The target is an immunity MXAN-0049 domain-containing protein from Cystobacterineae, possibly a single domain of it. The binder is a nanobody, numbered sequentially rather than by an antibody scheme.

Target sequence: MEGQSEPYFILNALRIIRCIDDARCEEVRYWRPEDGDPDKVGQYRVVAGMRIDPSKVGDSHIFRPWGWTVALLVSERLKQVMEEEGITGTKFVEVA

Starting nanobody: QVKLEESGGGLVQAGGSLRLSCAASGSIDSISLMGWFRQAPGKEREFVADIDFDTDRTYYADSVKGRFTIYRDNYKNTVYLQMNSLKPEDTAVYYCNAYESGFIRSYWGQGTQVTVSS

Predicted complex (target, then binder):
Amino acid sequence: MEGQSEPYFILNALRIIRCIDDARCEEVRYWRPEDGDPDKVGQYRVVAGMRIDPSKVGDSHIFRPWGWTVALLVSERLKQVMEEEGITGTKFVEVA
Amino acid sequence: QVKLEESGGGLVQAGGSLRLSCAASGSIDSISLMGWFRQAPGKEREFVADIDFDTDRTYYADSVKGRFTIYRDNYKNTVYLQMNSLKPEDTAVYYCNAYESGFIRSYWGQGTQVTVSS
């Protein structure tokens, strides 16, 4: 007999934290007014080699950085739990 | 890993045209943005143009807008920079770069020299 299918869920990290440390990142470029999307001006168009200020994070375990929500950030503890449970399909890069 | 190889640089008279090519190889399925920077002697490296692989939107530095066109080959991971109406101030080493999805890593080519004589 086959097992039953399992349900799936949307992961929606609700906490958005202004934590990117621009000066420590490898590269930061901002949306400019001439890029044609005025609502994005002041946000990041590129963040490579991201670094964050961990003093801004508090007790959060899963969140997105303000202005660069393509990234999903997790605490070291959450990373360790996922690894202990054998969860695959993820790649972690240290940012703090 | 991604490897980037530029070609198409050279010497051209002012008003002329060149086409630069940048071919990406390796783990290329994860590339989300490719573009060009340039560096003239004694100056800092500056953005020239890039193309977003997810949206096909293009972005240009003001100094090249209307003269340069960036585009990609849909069947190859090659990005081109068509440079028209070249000026002596366009003289620089032109570097291709690429970013992975999520922007975890960036990659850079070795550069190709463009020299525009007056």

The target site spans strand residues E26, E27, R29 and R45 to A48, helical E34 and D35, and loop residues including W31, R32, G49, W68, V70, K91 and V93. All structures and outcomes here are computed, not measured. Each candidate alters the working design, the best so far.

## Candidate 1: Y99->W

The binder's Y99, in CDR3, hydrogen-bonds to target E27 and R29 and rests against V46 and A48. Set against the working design, Y99->W is predicted to bind far more weakly. No reliable pose emerges, perhaps because tryptophan is too bulky here.

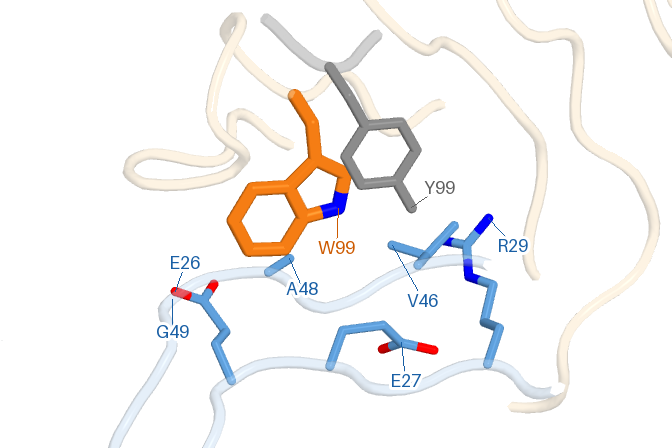
Y99->W near target E27, R29, V46 and A48, with the old side chain gray, the new one orange and target residues blue. These views use one predicted model apiece and draw its polar contacts as dashes; the description keeps to bonds found in a majority of the models.

## Candidate 2: L33->G and G102->T

The binder's L33 (CDR1) grazes target R29 and V46, while its G102 (CDR3) grazes W68. Introducing both changes sharply lowers predicted affinity. The pose becomes uncertain, and such light contacts do not explain why.

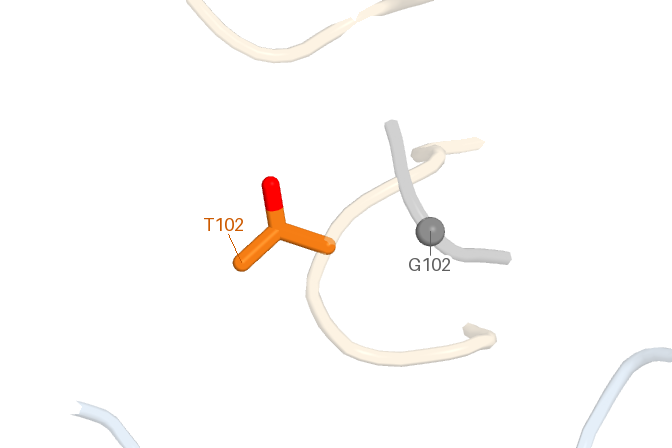
G102->T laid onto the earlier pose, with no target residue close enough to draw.

## Candidate 3: F103->V

In CDR3, F103 lies against target V46 and W68. F103->V is predicted to be detrimental to binding. Valine keeps no steady contact, probably lacking the ring's reach.

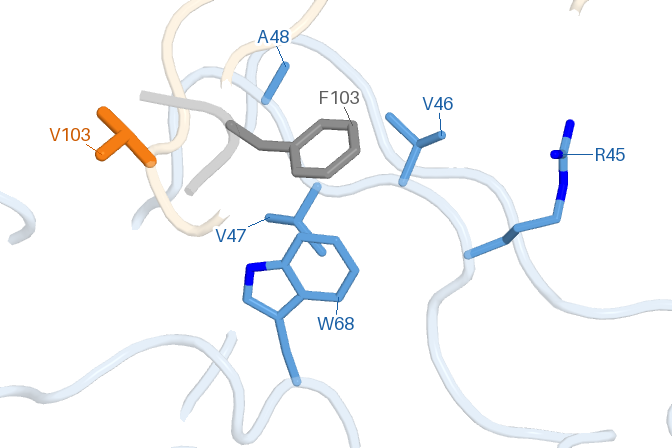
F103->V near target V46 and W68.

## Candidate 4: D50->N and R105->K

The binder's D50 (CDR2) forms salt bridges with target R29 and R45, and its R105 (CDR3) sits near the like-charged K91. The variant shows much poorer predicted binding. It has no dependable pose. Neutralizing D50 is the likelier cause, though the changes are not separated.

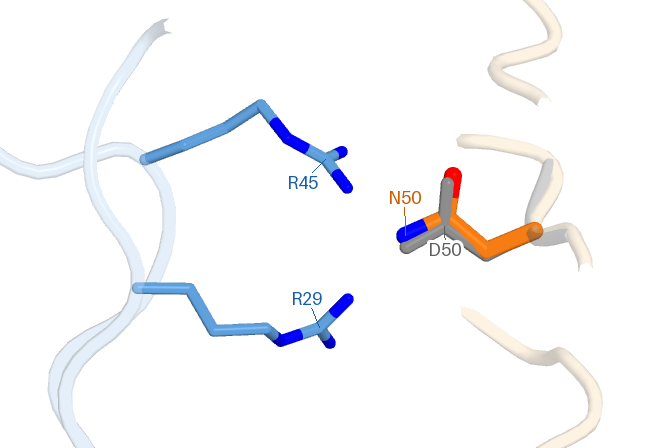
D50->N laid onto the earlier pose, near target R29 and R45.

## Candidate 5: Y59->F

In CDR2, Y59 nestles against target W31, D35 and R45. Compared with the working design, Y59->F has superior predicted binding and is carried forward. Phenylalanine keeps the same neighbors, suggesting that the ring does the work and the hydroxyl is costly to bury.

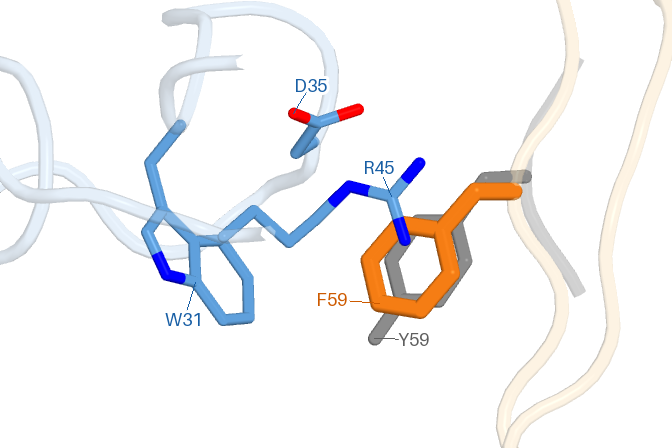
Y59->F near target W31, D35 and R45.

## Candidate 6: I104->G

The binder's I104, in CDR3, leans on target K91 and V93. Introducing I104->G raises predicted affinity, and the change is kept.

Glycine makes a backbone-to-backbone hydrogen bond with target G49. The binder's Y99 trades its bonds to E27 and R29 for one to the V47 backbone, while binder N97 now bonds to R29. Removing the branched side chain seems to let the loop settle against the target's main chain.

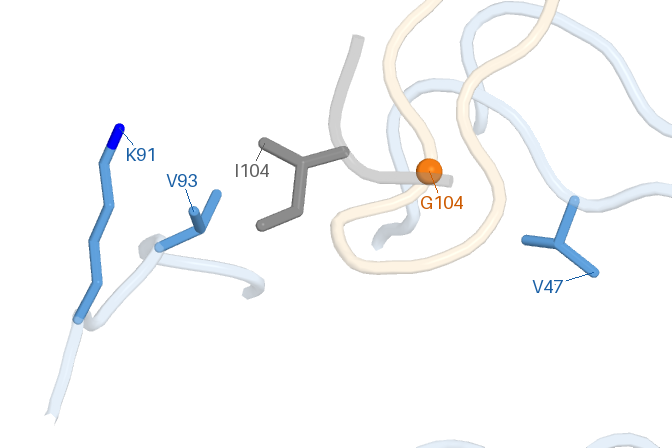
I104->G near target V47, K91 and V93.

## Candidate 7: G104->T and R105->W

The binder's G104 bonds to target G49, and its R105 lies near K91. Together, these changes are predicted to harm binding. Both new side chains only brush the target, and the bonds to G49, V47 and from binder N97 to R29 disappear. Threonine, branched like isoleucine, may undo the loop's fit, though tryptophan could contribute.

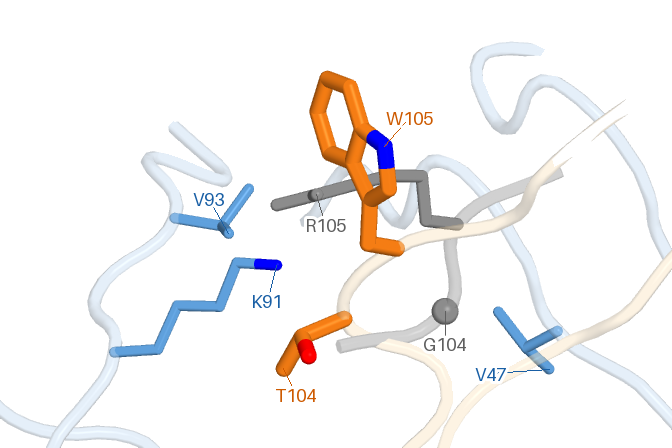
G104->T and R105->W near target V47, K91 and V93.

## Candidate 8: Y99->E and R105->D

The binder's Y99 covers target V46, V47 and A48, while its R105 remains beside K91. This variant shows far poorer computed binding. No convincing pose forms. Aspartate might suit K91, but placing glutamate on a nonpolar patch plausibly outweighs any benefit.

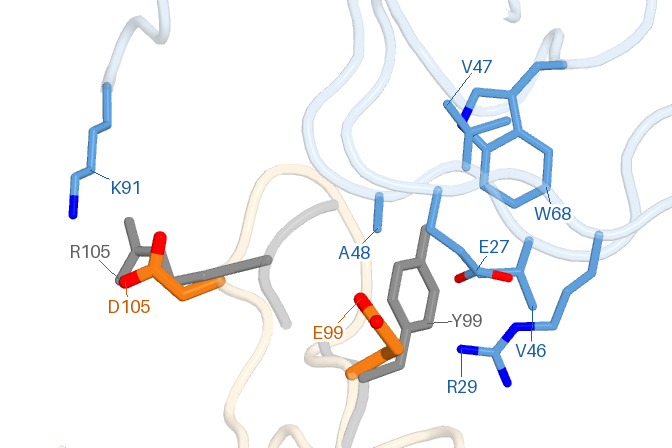
Y99->E and R105->D laid onto the earlier pose, near target V46, V47, A48 and K91.

## Candidate 9: G104->Y and S106->Y

The binder's G104 holds target G49, and its S106 (CDR3) skims E26 and A48. The variant's predicted binding is about the same as that of the working design, which stays.

Y104 keeps the G49 bond and reaches target W68, V70 and A71, while Y106 contacts E26, E27, V46 and A48. However, binder F37, D50 and N97 lose hold of target R29, so gains and losses may cancel.

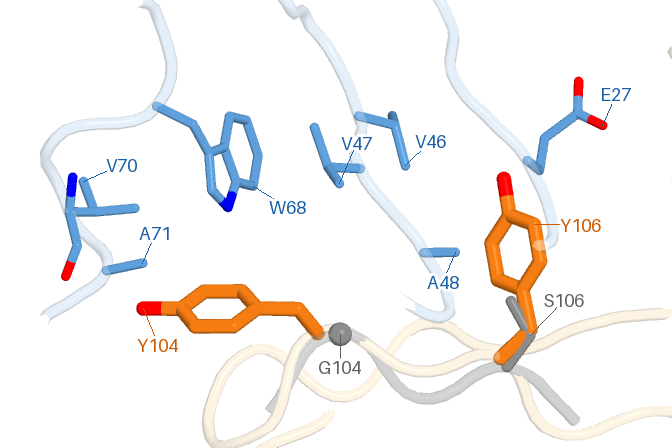
G104->Y and S106->Y near target E27, V46, A48, W68 and V70.

## Candidate 10: D50->L

The binder's D50 pairs with target R29 and R45. Introducing D50->L greatly lowers predicted affinity. The nanobody adopts a different pose, with leucine against target V41, suggesting that the salt bridges anchor its orientation.

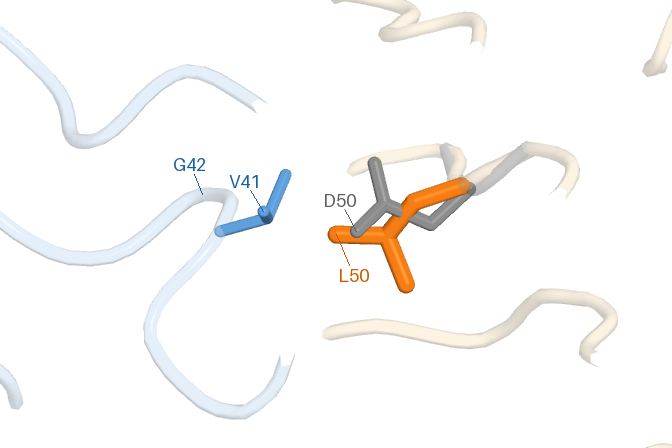
D50->L near target V41 and G42, with the old binder laid onto the new pose.

## Candidate 11: F59->E

The binder's F59 sits against target W31, D35 and R45. F59->E is predicted to be highly detrimental. The model finds no reliable pose. Glutamate could pair with R45, but it gives up the ring and probably repels D35.

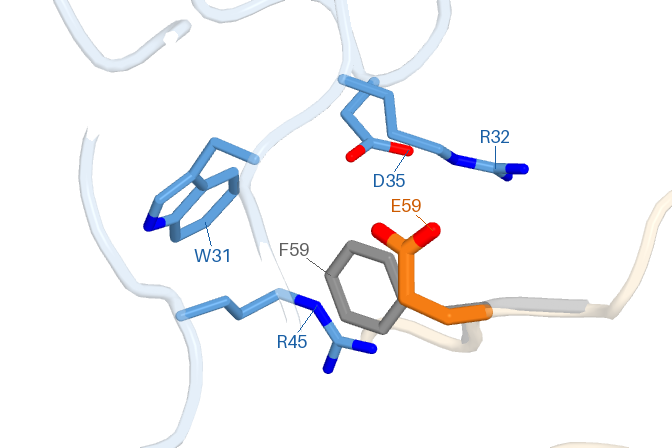
F59->E laid onto the earlier pose, near target W31, D35 and R45.

## Candidate 12: S106->R

The binder's S106 makes only glancing contact with target E26 and A48. The S106->R variant shows poorer predicted binding. Arginine gains a salt bridge to target E27 but approaches the positive R29, which loses its links to binder D50 and N97. The new pair apparently costs more than it brings.

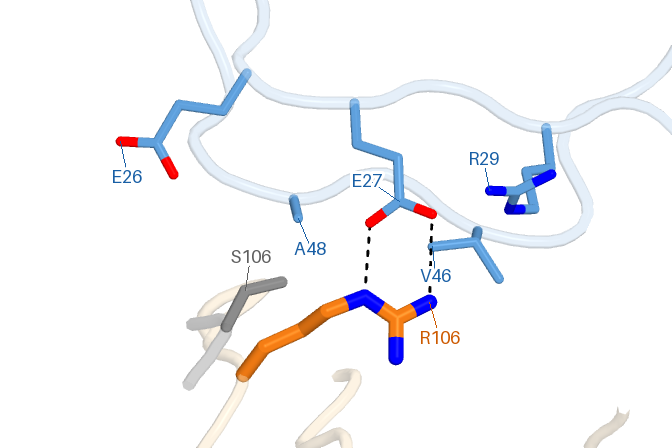
S106->R near target E26, E27 and R29.

## Candidate 13: Y99->F and S101->R

In CDR3, Y99 covers target V46 to A48 and bonds to the V47 backbone, while S101 has no steady contact. The variant's predicted binding is superior, making it the new working design.

F99 loses the hydrogen bond but adds target W68 to its contacts, and R101 lies along W68 and V70. Broader packing probably helps, though neither change can be credited alone.

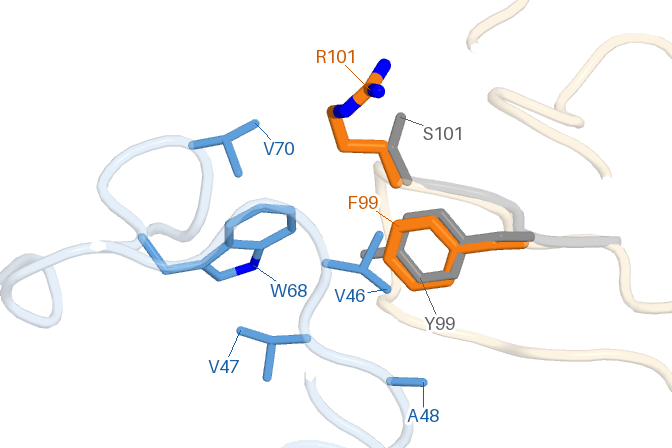
Y99->F and S101->R near target V46, V47, A48, W68 and V70.

## Candidate 14: F59->L and S106->R

The binder's F59 touches target W31, D35 and R45, and its S106 grazes E26 and A48. Introducing this pair lowers predicted affinity steeply. Leucine misses W31, binder Y60 and D62 release target R32, and R106 again sits between E27 and R29. S106->R was already unfavorable, and losing the ring likely compounds it.

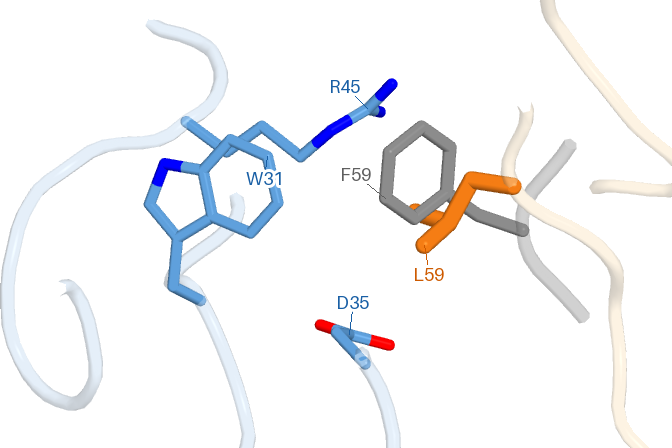
F59->L near target W31, D35 and R45.

## Candidate 15: L33->R

The binder's L33 now rests on target V46. L33->R is predicted to damage binding severely. No trustworthy pose remains, plausibly because a positive charge arrives near target R29 and R45.

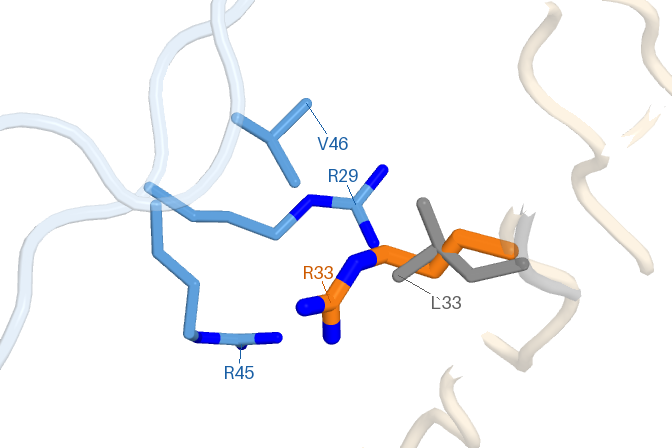
L33->R laid onto the earlier pose, near target R29, R45 and V46.

## Candidate 16: G104->L

The binder's G104 meets target G49 backbone to backbone. The G104->L variant shows much poorer predicted binding. Leucine keeps that bond and touches target M50 and W68, but binder F103 loses V93. Since tyrosine was tolerated in an earlier paired change, size alone is not the explanation, and the contacts leave so large a drop unclear.

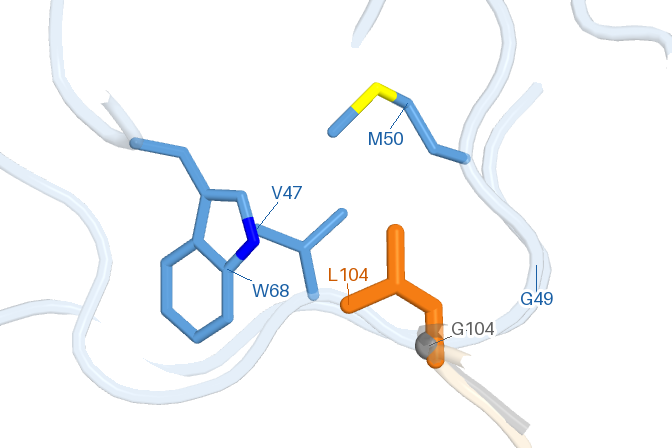
G104->L near target G49, M50 and W68.

## Candidate 17: F99->Q

The binder's F99 spans target V46, V47, A48 and W68. Against the working design, F99->Q is far inferior in predicted binding. The pose is unresolved, and polar glutamine is probably a poor cover for this nonpolar surface.

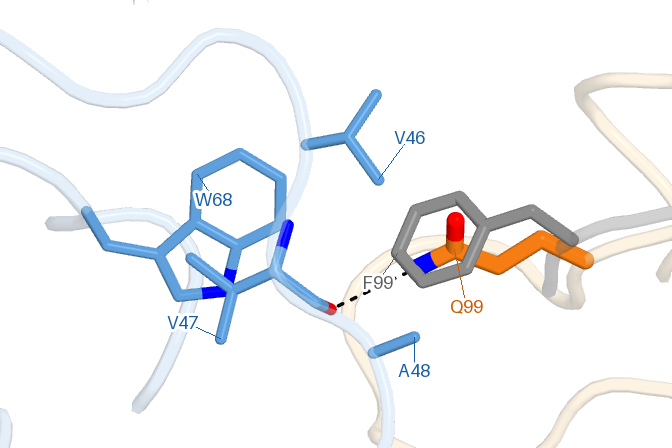
F99->Q near target V46, V47, A48 and W68.

## Candidate 18: F99->I

The same binder ring, on target V46 to A48 and W68, now gives way to an aliphatic side chain. Introducing F99->I sharply lowers predicted affinity. Isoleucine reaches only V46 and A48, while binder R101 loses W68 and binder W108 loses its bond to E26. Shape appears to matter as well as hydrophobicity.

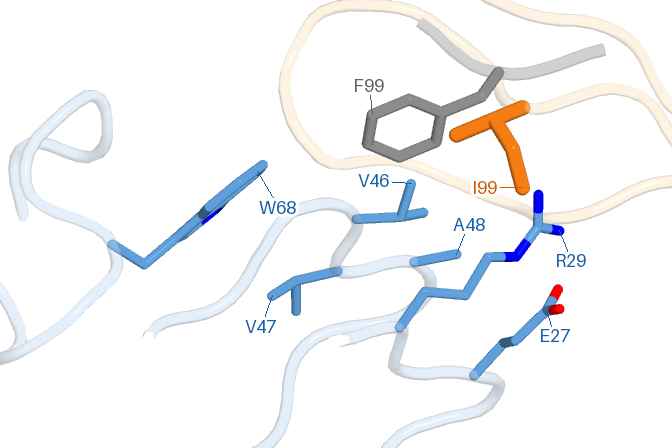
F99->I near target V46, V47, A48 and W68.

## What this target wants

The best design is candidate 13, carrying Y59->F, Y99->F, S101->R and I104->G. Its modelled interface is confident, and it is predicted to bind far better than the starting nanobody.

Final nanobody: QVKLEESGGGLVQAGGSLRLSCAASGSIDSISLMGWFRQAPGKEREFVADIDFDTDRTFYADSVKGRFTIYRDNYKNTVYLQMNSLKPEDTAVYYCNAFERGFGRSYWGQGTQVTVSS

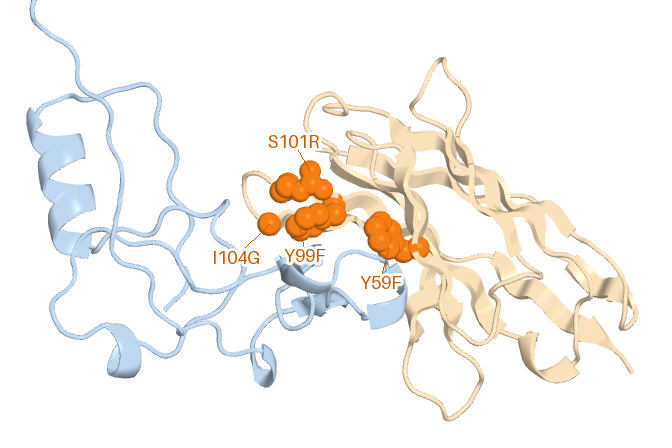
The final complex, with the target pale blue, the binder pale orange and changed side chains as orange spheres.

The predictions favor an acidic residue at binder position 50, facing target R29 and R45, and phenylalanine at 59, against W31, D35 and R45. Binder position 99 prefers a six-membered aromatic ring over target V46 to A48, with F99 and R101 together extending to W68 and V70. Glycine at binder 104 suits the backbone bond to target G49, while F103 and L33 are worth retaining.

They disfavor tryptophan, isoleucine or glutamine at binder 99, glutamate at 59, isoleucine or leucine at 104, and arginine at 33 or 106, near target R29. Added contacts appear to be worth little when they disturb the network around that target arginine.